Designing a minibinder against a bacterial methyltransferase domain protein

The target was a bacterial methyltransferase domain protein: MRTAEQYKRLSIEEFTKAAETYETYETDDAGIYEPCRAEYPSILKEFEREPFEDLLDCGCGTGPMTSLLHKRWPNRRYTDLGLTPKMIEVARAKACANVRFVVSDCKDIPFEDSSFDVAICSMSFHHYPNLQDFFDSVSRVLRPGGKLVLNDSTGNALMVWFINHVELPLANLLHKGDVRIYSRKEIERMRQESRLTLEVFRNDRLWHLHAVMRKPRAI

The starting minibinder was: MEELRRALEYLEEEFEDYAEAFFELMERPNKSEEDIQLILANVAAMRELLEEIDEVEEQIAEAERQ

Every structure and binding outcome described here came from computation rather than experiment.

The first variant changed binder phenylalanine 15 to alanine and isoleucine 36 to lysine, and the result was a steep decline in predicted binding. Phe15, on the first helix, had rested against the target's Leu158, Trp161 and Phe162, while Ile36, on the second, only grazed target Leu173. The variant could not be placed reliably on the target. Either the lost ring or the new charge near a leucine could have been responsible, and the starting design remained the parent.

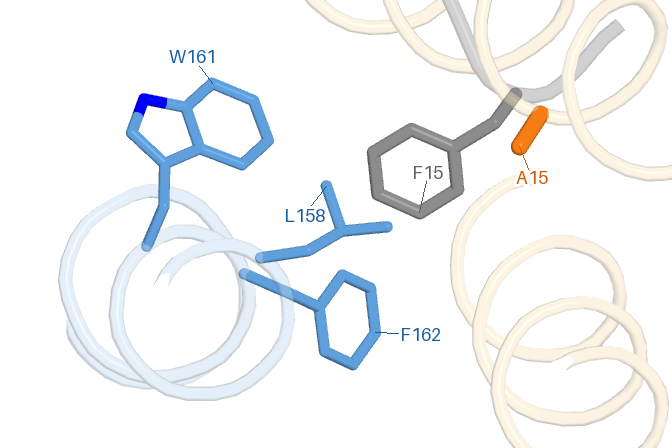
Binder phenylalanine 15 to alanine, with the old side chain in gray, the new one in orange, and target Leu158, Trp161 and Phe162 in blue. In every panel, a dashed line is a polar contact in that particular model; the description keeps to bonds found in a majority of the models.

In terms of predicted binding, leucine 50 to methionine was neither a gain nor a loss. This second-helix position kept its contacts with target Leu158 and Phe162 and traded Trp207 for Met159. One flexible hydrophobic side chain apparently stood in for another, and the mutation was not kept.

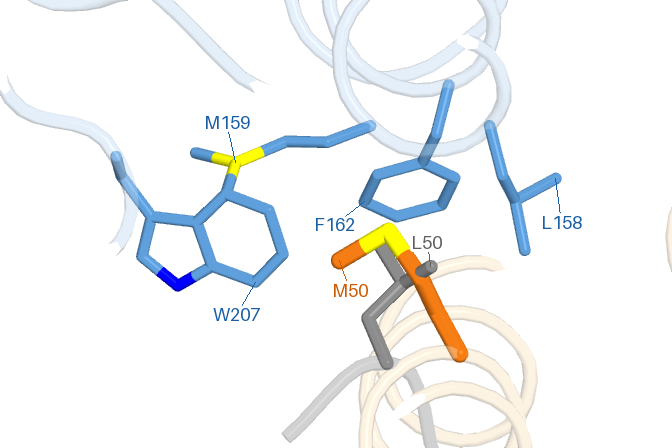
Binder leucine 50 to methionine, with target Leu158, Met159, Phe162 and Trp207.

Phenylalanine 22 to methionine was computed to be strongly affinity-reducing. The ring had reached from the first helix to target Val166, and without it no dependable binding arrangement emerged. Methionine is also hydrophobic, so the ring's shape and rigidity probably mattered, either at the interface or in bracing the binder's helices. Phe22 stayed.

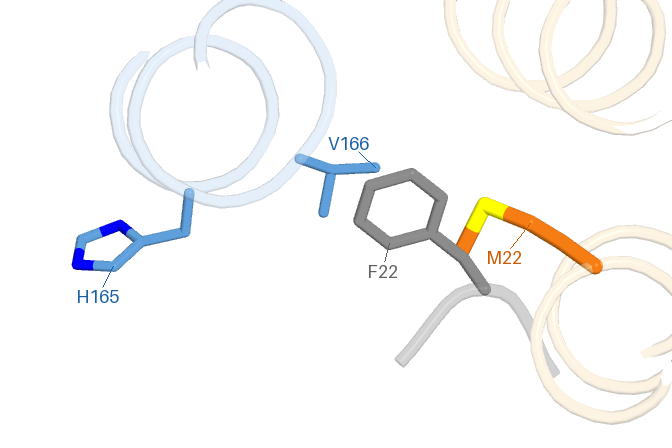
Binder phenylalanine 22 to methionine, with target His165 and Val166.

With phenylalanine 23 to valine and valine 43 to methionine, modelled affinity decreased. On the first helix, Val23 still reached target Trp161. On the second, Met43 kept target Val166 but let go of Leu170. Some contacts appeared elsewhere, including binder Ala19 with target Trp161, but binder Met26 lost target Pro169 and binder Leu40 lost target Leu170. This suggested that the binder had shifted away from that end of the hydrophobic patch, and both mutations were dropped.

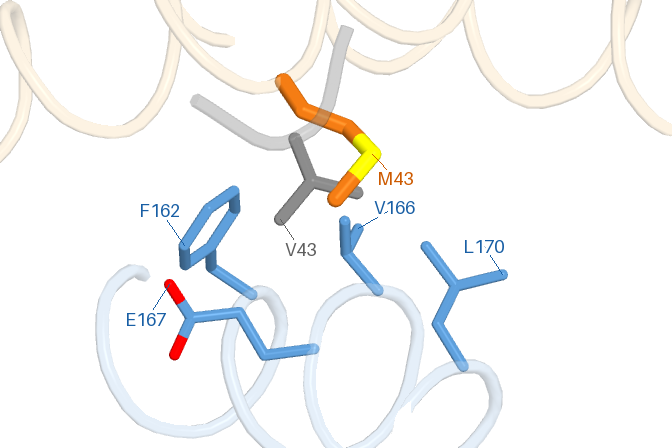
Binder valine 43 to methionine, with target Phe162, Val166, Glu167 and Leu170.

The verdict on phenylalanine 15 to isoleucine with methionine 26 to arginine was greatly reduced predicted binding. Met26, late in the first helix, had covered target Pro169 and Leu173, a nonpolar surface that offers little to a charged arginine. That was a plausible cause, but Phe15 changed too and there was no trustworthy complex to inspect. The parent was retained.

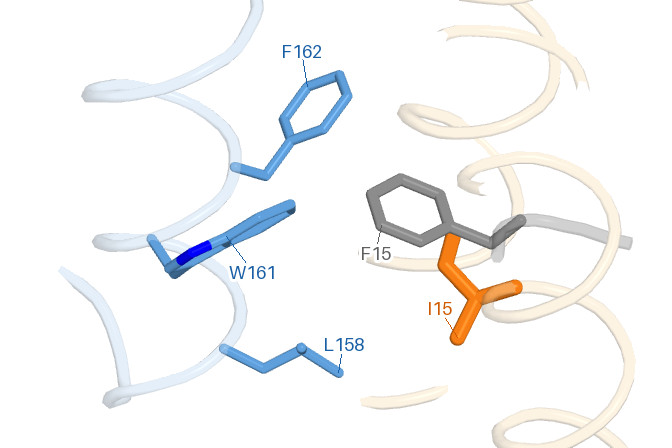
Binder phenylalanine 15 to isoleucine, with target Leu158, Trp161 and Phe162.

The variant combining phenylalanine 15 to tryptophan with valine 43 to methionine showed much weaker predicted binding. Both mutations enlarged side chains already in contact with the target, Phe15 around its Trp161 and Val43 against its Val166 and Leu170. Crowding might explain why the binder found no well-defined position, though the effects could not be separated. Neither mutation went forward.

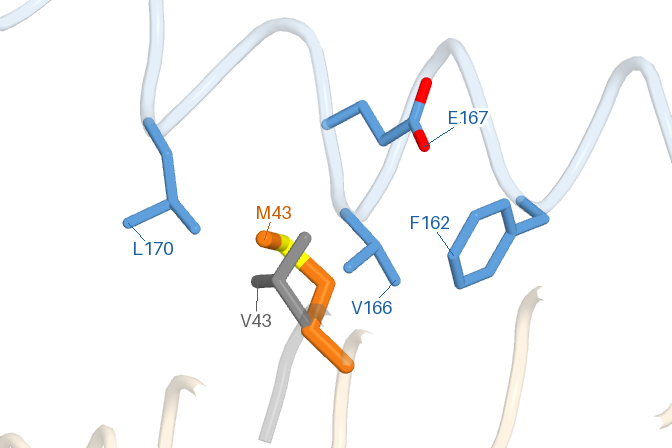
Binder valine 43 to methionine, shown beside target Phe162, Val166, Glu167 and Leu170.

Introducing valine 43 to tyrosine, arginine 47 to methionine and leucine 50 to isoleucine brought a decline in predicted binding. All three lay along one face of the second helix. Tyr43 met target Phe162, Glu167 and Leu170 but left Val166, and Ile50 exchanged target Trp207 for Met159. Met47 still touched target Phe162 but, being uncharged, could not replace the arginine's salt bridge to target Glu167. That loss was a likely contributor, and the set was discarded.

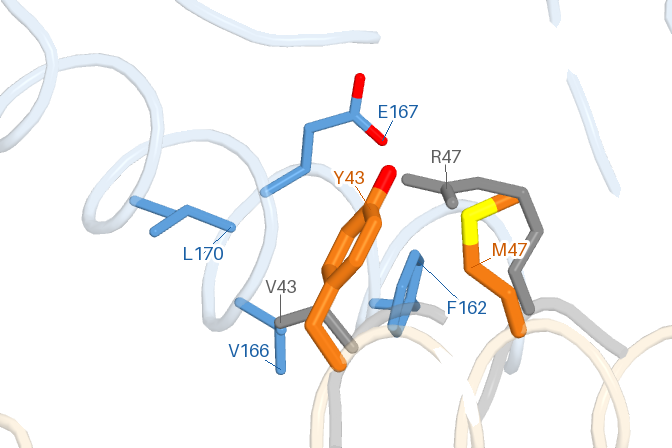
Binder valine 43 to tyrosine and arginine 47 to methionine, with target Phe162, Val166, Glu167 and Leu170.

For modelled binding, methionine 26 to glutamine was a step backward from the parent. Glutamine is about as long as methionine, but its polar amide made no lasting contact where the methionine had met target Pro169 and Leu173. Binder Leu40 and Val43 also came away from target Leu170. Met26 seemed to hold down this end of the interface through its hydrophobicity, and it was kept.

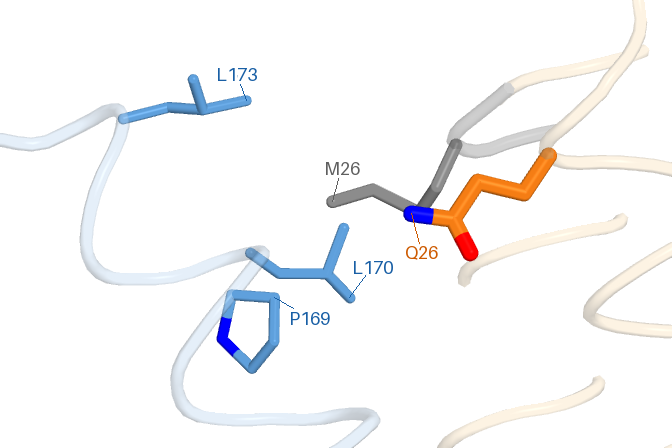
Binder methionine 26 to glutamine, with target Pro169, Leu170 and Leu173.

Phenylalanine 15 to leucine together with leucine 50 to isoleucine was predicted to be affinity-enhancing. Leu15 retained only target Leu158, so the ring's contacts with target Trp161 and Phe162 were dispensable here. Ile50 kept target Leu158, Phe162 and Trp207, and neighbouring binder Glu51 gained a hydrogen bond to that tryptophan, although binder Leu40 loosened from target Leu170. The new bond may have supplied the gain, but neither mutation could be credited alone. This variant became the parent.

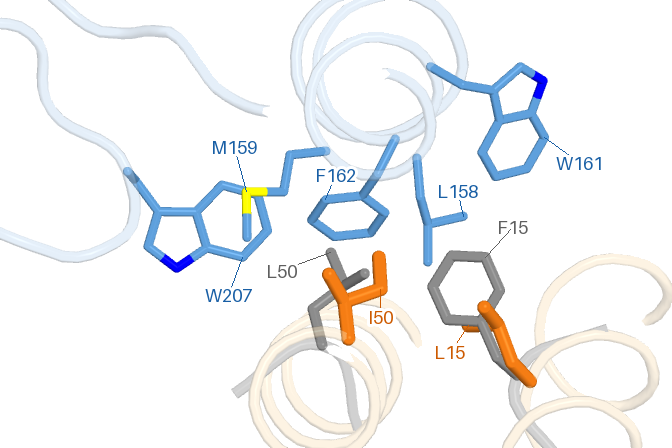
Binder leucine 50 to isoleucine and phenylalanine 15 to leucine, with target Leu158, Met159, Trp161, Phe162 and Trp207.

With lysine 31 to asparagine, valine 43 to isoleucine and aspartate 54 to glutamate, computed affinity fell sharply. In the parent, Lys31 in the binder's loop leaned on target Leu173, and Val43 sat among target Phe162, Val166 and Leu170. Further along the second helix, Asp54 hydrogen-bonded to target Asn156 and touched Met159 and Leu206. The mutations looked mild, yet they left no reliable complex from which to identify the cause, and all were rejected.

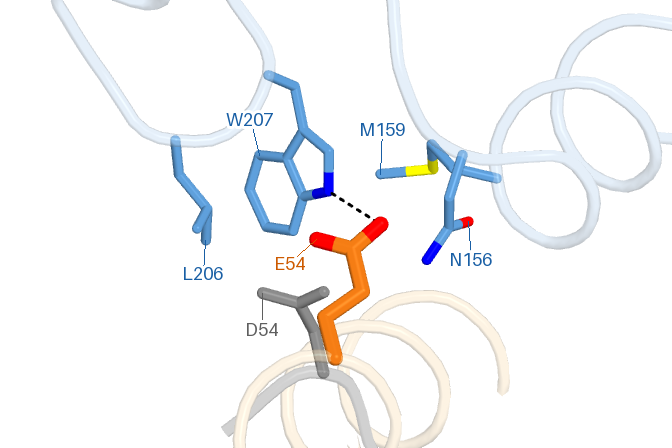
Binder aspartate 54 to glutamate, with target Asn156, Met159, Leu206 and Trp207.

The verdict on arginine 47 to isoleucine was a large loss of predicted binding. Arg47 had done two jobs, lying against target Phe162 and Trp207 while pairing its charge with target Glu167. A short, branched, neutral side chain has neither that reach nor that charge, which probably explained why the variant could not be positioned with any certainty. The arginine stayed.

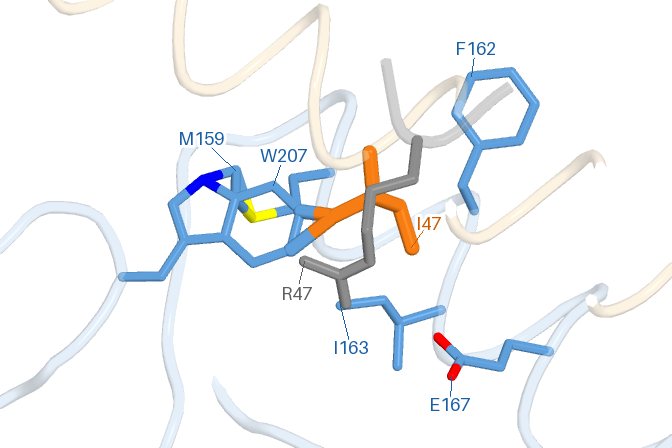
Binder arginine 47 to isoleucine, with target Met159, Phe162, Ile163, Glu167 and Trp207.

The variant carrying isoleucine 36 to tyrosine, arginine 47 to lysine and isoleucine 53 to histidine showed reduced predicted binding. Tyr36 made no consistent target contact, His53 touched target Leu158 from the second helix as the isoleucine had, and binder Lys31 lost target Leu173. Lys47 preserved the salt bridge to target Glu167 and the contact with Phe162 but missed Trp207. Charge alone may therefore not replace arginine, although the accompanying mutations clouded that reading. The parent was unchanged.

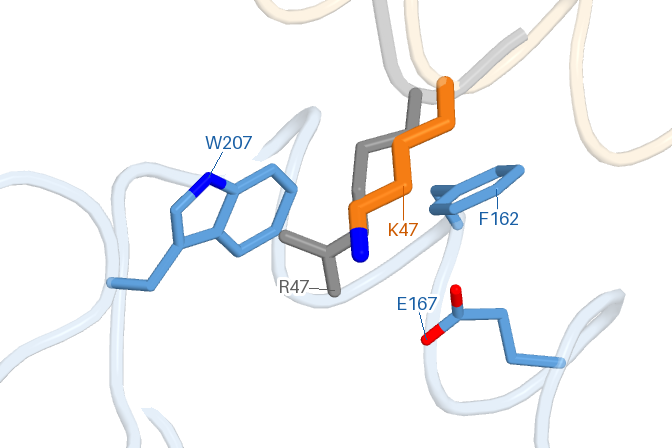
Binder arginine 47 to lysine, with target Phe162, Glu167 and Trp207.

Introducing leucine 40 to methionine gave an improvement in predicted binding. This second-helix residue only brushed target Leu170 both before and after, so the contacts did not explain the gain. Met40 was carried forward in the new parent, alongside Leu15 and Ile50.

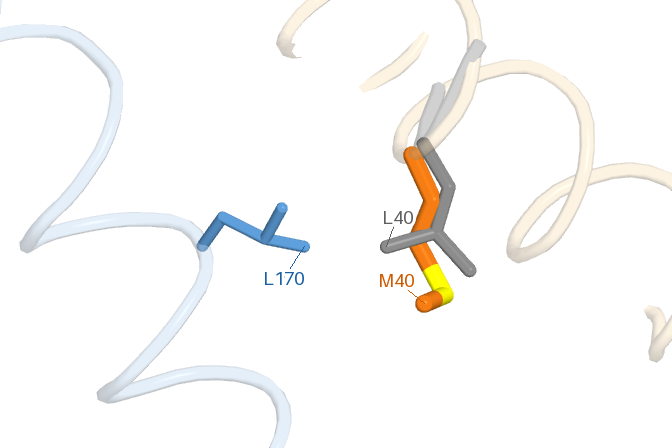
Binder leucine 40 to methionine, with target Leu170.

In expected binding, alanine 7 to arginine with phenylalanine 23 to tyrosine was a step back. Position 7, early in the first helix, had no persistent target contact in either form. Tyr23 formed a hydrogen bond to the backbone of target His165 but gave up the phenylalanine's contact with target Trp161. The polar bond may have been poor compensation for that packing, though an indirect effect of Arg7 remained possible. Neither was kept.

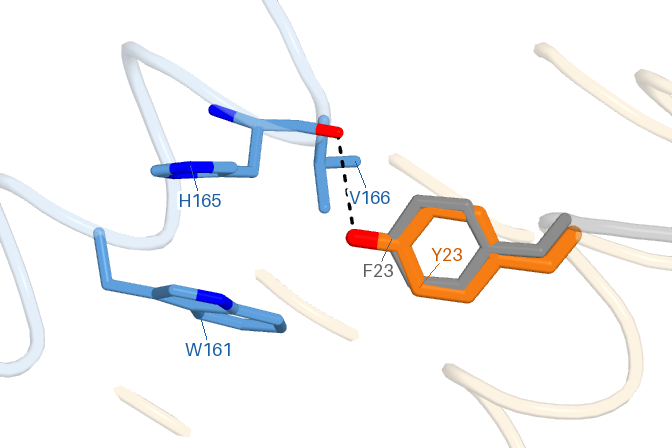
Binder phenylalanine 23 to tyrosine, with target Trp161, His165 and Val166.

Arginine 47 to valine was predicted to be severely affinity-reducing. Val47 still touched target Phe162 but lost Trp207 and the salt bridge to Glu167. The damage spread along the helix: binder Val43 parted from target Phe162, and binder Glu51 lost both its packing and its hydrogen bond with target Trp207. Arg47 thus appeared to support its neighbours' interactions as well as its own, and it was retained.

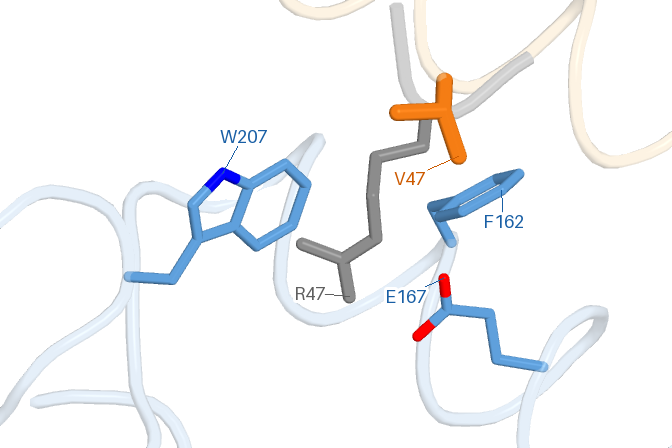
Binder arginine 47 to valine, with target Phe162, Glu167 and Trp207.

The modelled affinity of the phenylalanine 22 to tryptophan variant decreased greatly. Trp22 still met target Val166, but binder Leu15, Phe23 and Met26 lost target Leu158, Trp161 and Pro169, respectively. The larger ring seemed to lever the first helix away, and it was rejected. Together with the earlier methionine, this suggested a site closely fitted to phenylalanine.

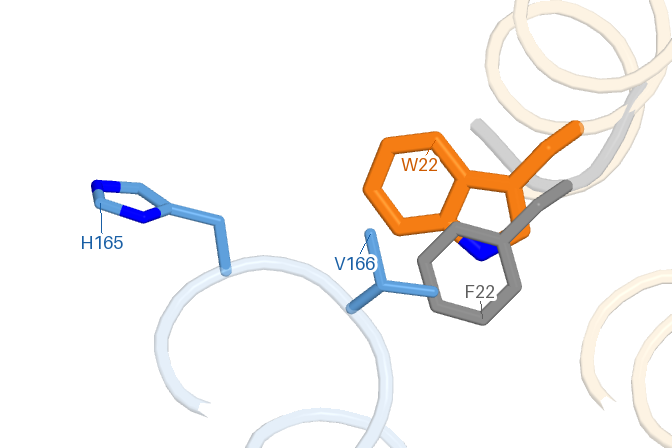
Binder phenylalanine 22 to tryptophan, with target His165 and Val166.

The verdict on leucine 15 to alanine, asparagine 42 to tyrosine and aspartate 54 to phenylalanine was improved predicted binding. Ala15 gave up target Leu158, and position 42 on the second helix had no stable target contact before or after. In this parent Asp54 touched only target Met159, whereas Phe54 reached Leu206 as well. Binder Met40 also settled onto target Leu170, while binder Val43 lost target Phe162. An aromatic ring covering nonpolar side chains was a reasonable explanation, but no variant isolated it. All three mutations were kept.

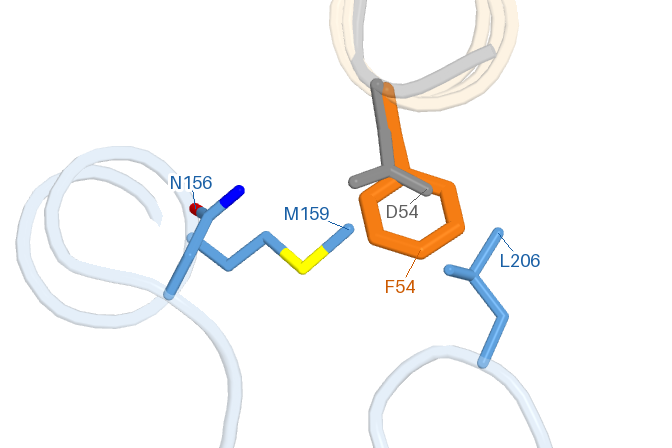
Binder aspartate 54 to phenylalanine, with target Asn156, Met159 and Leu206.

That variant was the best of the run and was predicted to bind far better than the starting design, with a confidently modelled interface. It carried Ala15, Met40, Tyr42, Ile50 and Phe54: MEELRRALEYLEEEAEDYAEAFFELMERPNKSEEDIQLIMAYVAAMRELIEEIFEVEEQIAEAERQ

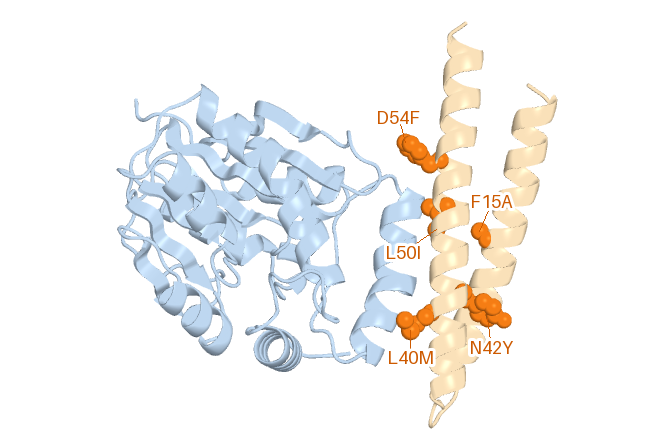
The final complex, with the target in pale blue, the binder in pale orange and the side chains that differ from the start as orange spheres.

Taken together, the predictions favored a binder that covered the target's hydrophobic helical surface from Leu158 to Leu173 and extended to its loop residues Leu206 and Trp207. On the binder's first helix, they favored phenylalanine at 22 against target Val166, where both methionine and tryptophan were very costly, and nonpolar methionine at 26 against target Pro169 and Leu173. Phenylalanine at 23 against target Trp161 also seemed preferable, though it was never changed alone. Position 15 looked central at first, yet alanine sufficed there in the final design.

On the binder's second helix, the clearest preference was for arginine at 47, which paired with target Glu167 while lying against Phe162 and Trp207. Around it, the favored design had methionine at 40, a small valine at 43, and hydrophobic Ile39, Met46, Ile50, Ile53 and Phe54, with Glu51 hydrogen-bonding to target Trp207. The predictions argued against short neutral side chains at 47, polar ones at 26 and a change of size or shape at 22. They also disfavored larger residues at 43, though that evidence came only from combined mutations.